A tyrosine set in a strand among acidic residues marks the binding site on this target, an Imm33 domain-containing immunity protein from Paracidovorax. The starting design was a helical minibinder of 74 residues. Nothing was measured in a laboratory: every structure and every outcome below was computed.

Target sequence: MHPDRKVICEKYGSKYHEFLEELNVGVNIESLEMTPVYGVRINPASGTSGWYIWGGSYSEDEDFFKPIHGFHLVRKYPGLSKYLALAPGFKFIVDGDGYEDVWFDSSSLKRAGQSGAG

Starting binder sequence: QKLSQADFDIAIFFLLRKMTGKDSRSDFTVEDWEKAISILKEEREKAKGDPELVRMYDNAIRIYEERLEAKKKQ

The binder's first helix lay across target P36, Y38, I93 and that tyrosine, Y99. The following loop and the third helix met the strand running from target E100 to D105.

## Variant 1: positions 4, 13 and 63

Under S4->G, F13->L and I63->Q, predicted affinity moved sharply downward. Binder S4 had rested on target Y58, F13 on target I93 and Y99 through D101, and I63 on target W103 and D105. The variant could not be placed reliably. Lost nonpolar packing was a plausible cause, but no single mutation could be blamed.

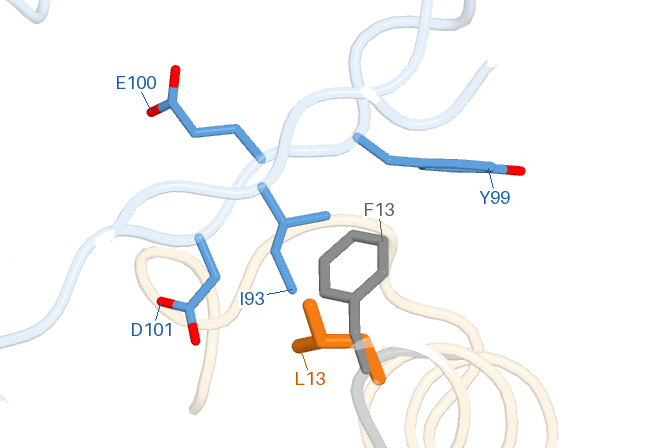
F13->L laid onto the earlier pose near target I93, Y99, E100 and D101, with the old side chain gray, the new one orange and target residues blue. The close-ups each come from a single predicted structure, whose polar contacts are dashed; some don't hold up in repeat predictions, and the text doesn't count them.

## Variant 2: positions 4, 7 and 59

Predicted binding, given S4->N, D7->E and N59->G, stayed about level. Binder N4 still lay against target Y58, but position 7 gave up its hydrogen bond to the Y58 backbone, and position 59 its bond to target D105. Both bonds appeared dispensable. The starting design was retained.

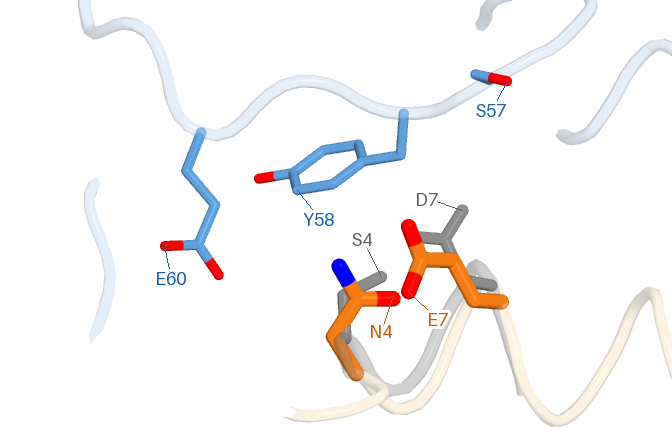
S4->N and D7->E beside target S57, Y58 and E60.

## Variant 3: positions 23 and 67

With D23->F and R67->I, computed affinity was raised. Binder F23 added packing on target G98 to that on Y99, and its backbone bonded to that of target E100. Binder I67 lost the arginine's salt bridge to target D101. Removing a negative charge near an acidic strand may have helped, although the mutations were not separated. This became the best design so far.

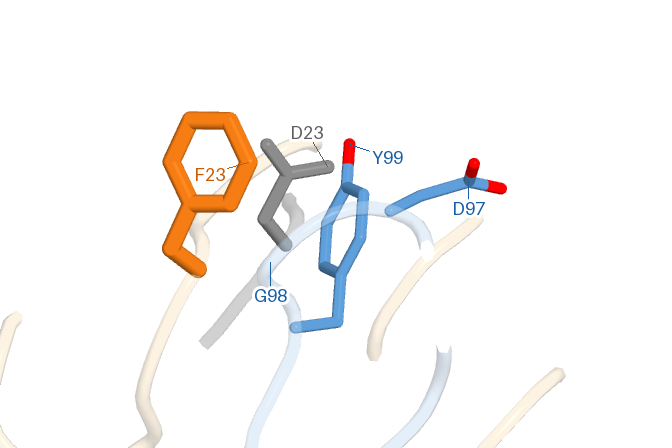
D23->F beside target D97, G98 and Y99.

## Variant 4: position 23

Once F23->P was in the sequence, predicted affinity was higher. Proline kept the contact with target Y99 and the backbone bond to E100, but no longer reached G98. The contacts did not explain the gain; proline's restricted backbone may have steadied the loop. P23 was carried forward.

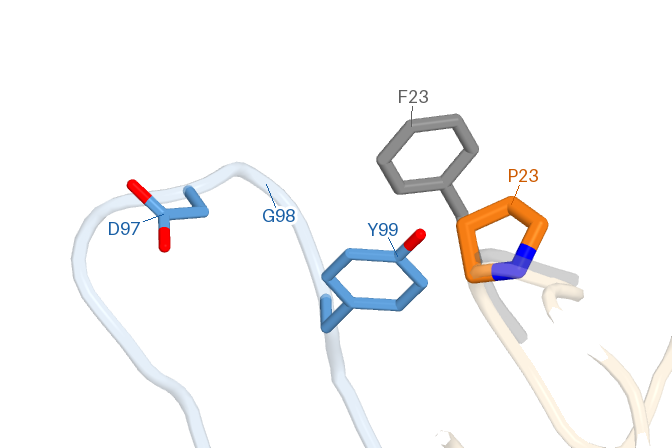
F23->P beside target D97, G98 and Y99.

## Variant 5: positions 13, 14 and 17

The variant with F13->W, F14->Y and R17->K was predicted to bind much more loosely. Binder W13 reached target P36 and D95 but left E100, while Y14 only grazed P36. Binder K17 formed salt bridges with target D95 and D97. The larger ring may have fitted poorly, but its effect was not isolated.

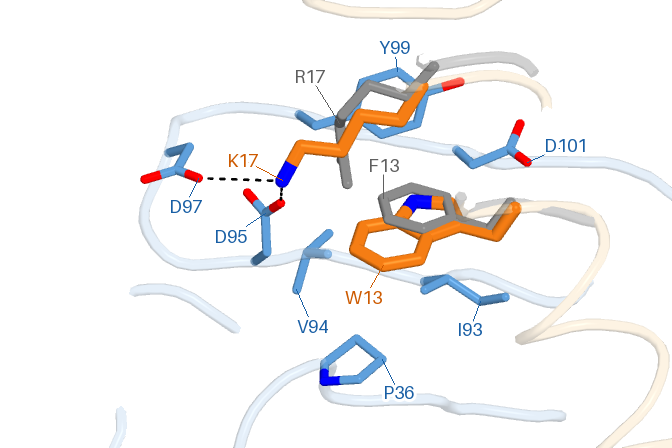
F13->W and R17->K among target P36, I93, D95, D97, Y99 and D101.

## Variant 6: positions 9, 13 and 14

Under D9->L, F13->L and F14->Y, modelled affinity fell steeply, and no dependable complex emerged. Binder D9 had hydrogen-bonded to target Y38 and paired with K91, which leucine cannot do. The aromatic packing at binder positions 13 and 14 was altered too, so the cause remained unresolved.

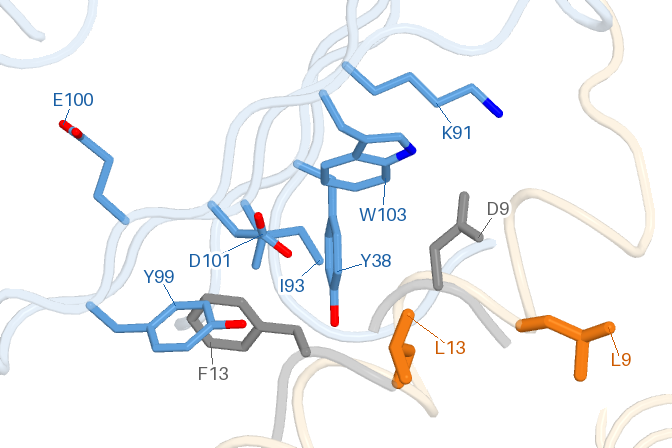
F13->L and D9->L near target Y38, K91, I93, Y99 and W103.

## Variant 7: position 26

Predicted binding, given S26->N, rose. Serine had simply touched target K11. The longer asparagine hydrogen-bonded to the K11 backbone and also packed against target Y12, probably tying the binder's loop to this helix. N26 joined the best design so far.

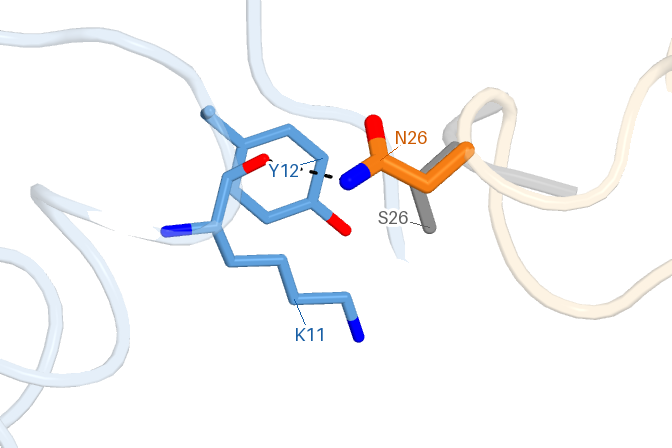
S26->N beside target K11 and Y12.

## Variant 8: position 26

With N26->G, computed affinity was greatly lowered. Glycine lost the bond to target K11 and only brushed Y12, and binder G21 lost its backbone hydrogen bond to target Y99. In this version of the loop, the asparagine seemed to act as an anchor, and it was kept.

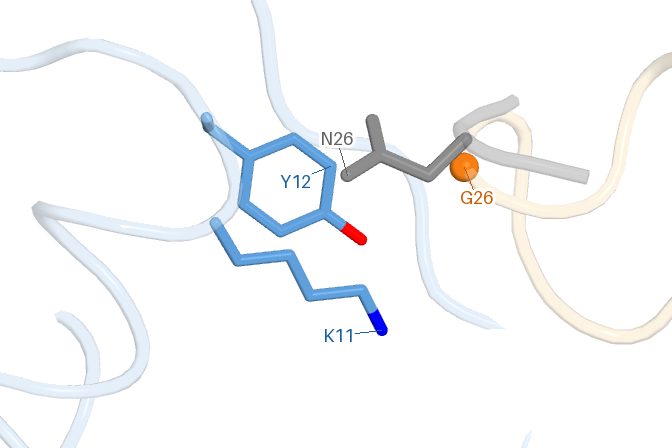
N26->G beside target K11 and Y12.

## Variant 9: position 67

Once I67->R was in the sequence, predicted affinity was lower. Isoleucine had made no lasting contact, whereas arginine paired with target D101 and bonded to the V102 backbone. However, binder R25 left target W103, and binder N26 lost its bond to target K11. The two arginines may have competed around D101. I67 stayed.

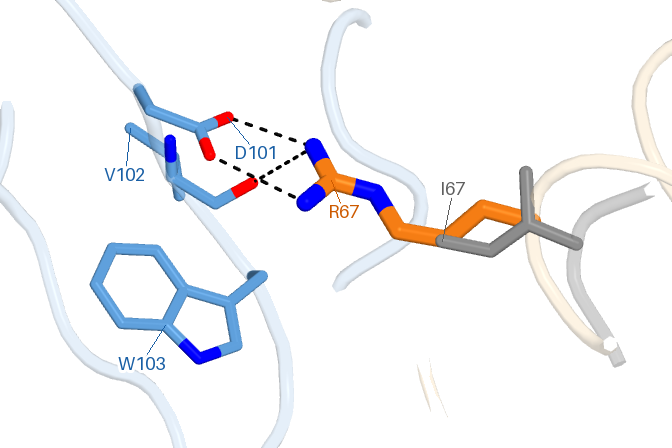
I67->R beside target D101, V102 and W103.

## Variant 10: position 25

The variant with R25->M was predicted to bind far more loosely, and its placement was uncertain. Binder R25 had packed on target W103 and formed a salt bridge with D101. With isoleucine at binder position 67, methionine presumably left that aspartate without a positive partner.

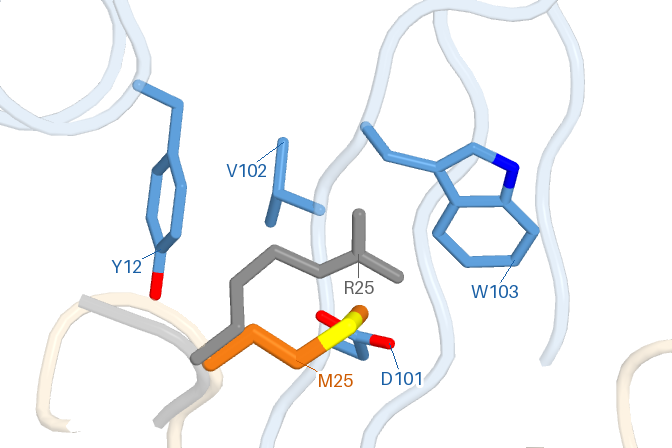
R25->M laid onto the earlier pose near target Y12, D101, V102 and W103.

## Variant 11: positions 17, 59 and 63

Under R17->Y, N59->S and I63->S, predicted affinity moved far downward, with no convincing bound arrangement. Binder R17 had bridged target D95 and D97, while binder N59 and I63 had met target D105. Position 59 had tolerated glycine earlier, so suspicion fell on the lost charge at 17 or the lost bulk at 63.

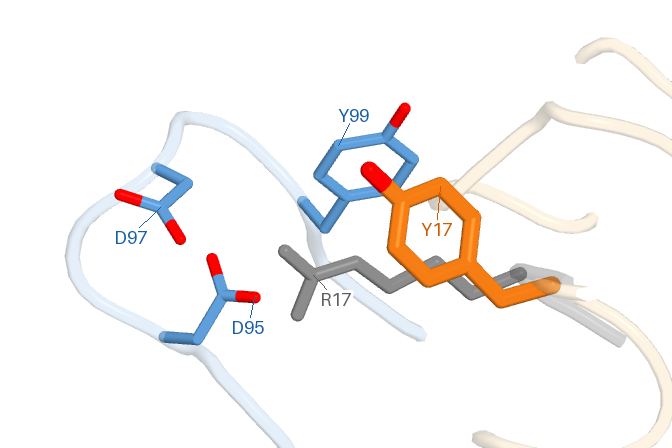
R17->Y laid onto the earlier pose near target D95, D97 and Y99.

## Variant 12: position 23

Modelled binding, given P23->D, dropped sharply. The backbone bond to target E100 survived, but binder G21 and N26 lost their hydrogen bonds to target Y99 and K11. Aspartate probably loosened the loop while placing a negative charge near an acidic surface, consistent with the higher predicted affinities seen with phenylalanine and proline.

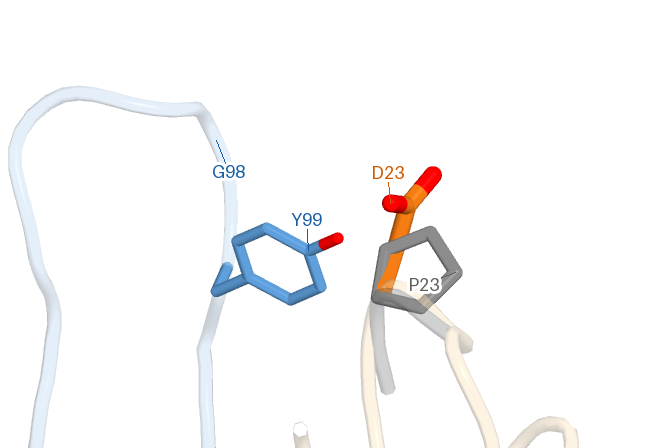
P23->D beside target G98 and Y99.

## Variant 13: positions 23 and 25

With P23->D and R25->M together, computed affinity was greatly lowered, and no reliable complex was found. The pair removed both the loop's proline and its salt bridge to target D101. Each mutation had been unfavorable alone, and neither compensated for the other.

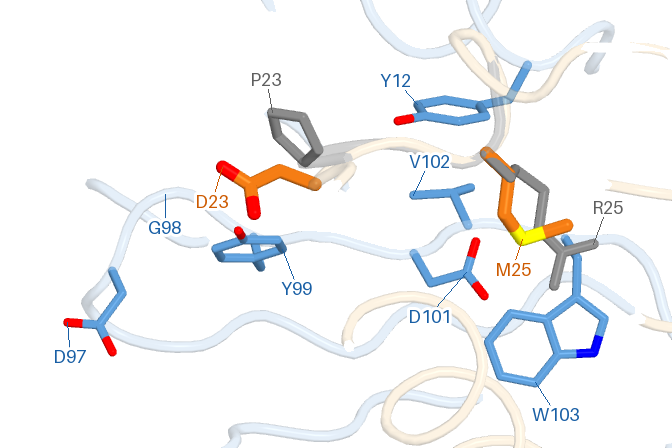
R25->M and P23->D laid onto the earlier pose near target Y12, Y99, D101 and W103.

## Variant 14: position 10

Once I10->E was in the sequence, predicted affinity was much lower, and the binder had no well-defined placement. Isoleucine had packed against target P36 and Y38. Burying a carboxylate against those rings would cost it its surrounding water, which likely explained the loss.

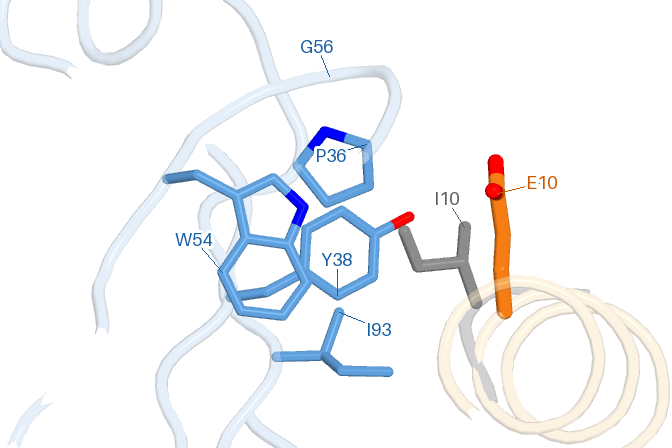
I10->E near target P36, Y38, W54 and I93.

## Variant 15: position 6

The variant with A6->P was predicted to bind about as tightly as the best design so far. Proline kept the packing on target W54 and Y58 and added Y38, but lost alanine's contacts with target A117, including a backbone hydrogen bond. Either small nonpolar residue seemed to suit these rings. A6 was retained.

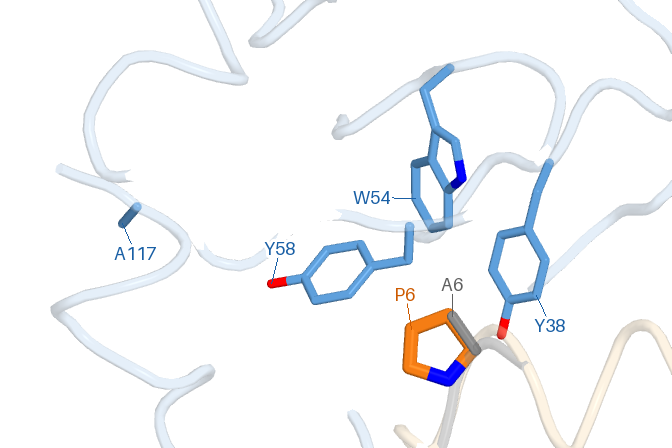
A6->P near target Y38, W54, Y58 and A117.

## Variant 16: positions 25, 26 and 67

Under R25->M, N26->G and I67->R, predicted affinity moved upward, although each mutation alone had lowered it. Binder R67 took over the salt bridge to target D101 and bonded to the V102 backbone. Binder M25 packed on target Y99 and D101, and replaced binder P23 as the backbone partner of target E100. Binder G26 gave up the bond to target K11, while binder R17 gained a backbone hydrogen bond with target Y99.

The likely reading was that D101 kept one arginine partner without competition, while glycine let the loop settle differently. All three mutations were carried forward.

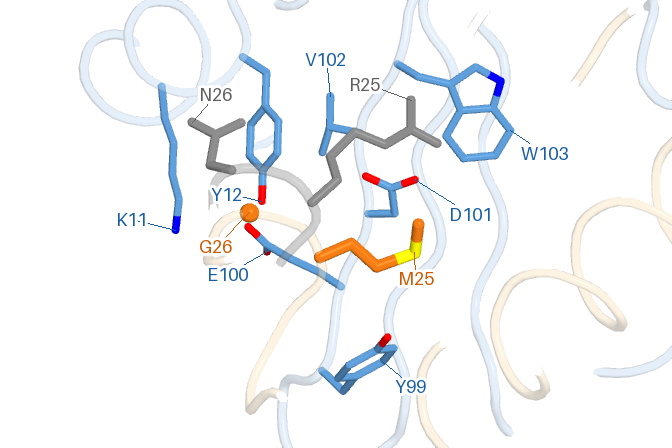
R25->M and N26->G near target K11, Y12, Y99, E100, D101 and W103.

## Variant 17: position 13

Predicted binding, given F13->Y, dropped steeply. The added hydroxyl bonded to target D95, but the ring lost contact with target E100 and D101. Binder F14 also left target D95, and binder R17 lost its backbone bond with target Y99. Accommodating the hydroxyl apparently displaced a closely fitted ring.

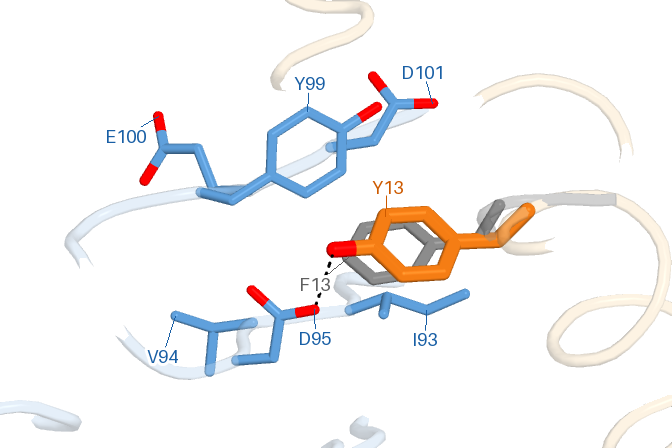
F13->Y among target I93, D95, Y99, E100 and D101.

## What the target favored

The best design overall was variant 16, with a confidently modelled interface and far higher predicted affinity than the start. Its net mutations were D23->P, R25->M and S26->G.

Final binder sequence: QKLSQADFDIAIFFLLRKMTGKPSMGDFTVEDWEKAISILKEEREKAKGDPELVRMYDNAIRIYEERLEAKKKQ

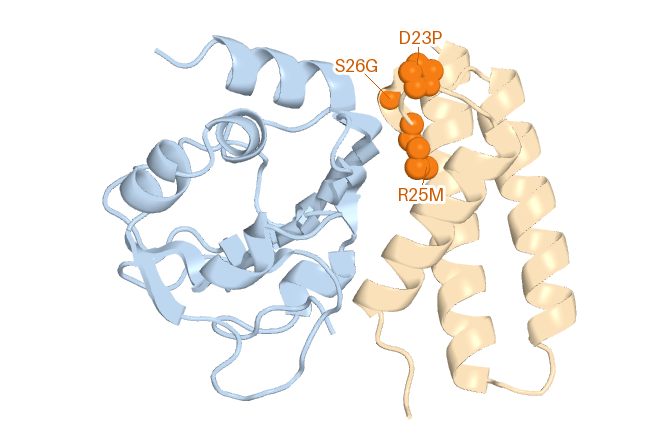
The final complex, with the target pale blue, the binder pale orange and side chains that differ from the start as orange spheres.

The predictions favored a nonpolar face on the binder's first helix: alanine or proline at 6 against target Y38, W54 and Y58, isoleucine at 10 against target P36 and Y38, and phenylalanine at 13 against target I93 and Y99. Around it, binder D9 paired with target K91, R17 with target D95 and D97, F14 packed on target P36, and I63 on target W103, although these four were changed only in combinations.

The predictions also favored proline at binder position 23 and a single arginine for target D101, supplied either by binder R25 alongside N26 or, better, by R67 alongside M25 and G26. They disfavored acidic residues at binder positions 10 and 23, any tested replacement of F13, and exchanging only part of one loop arrangement for the other.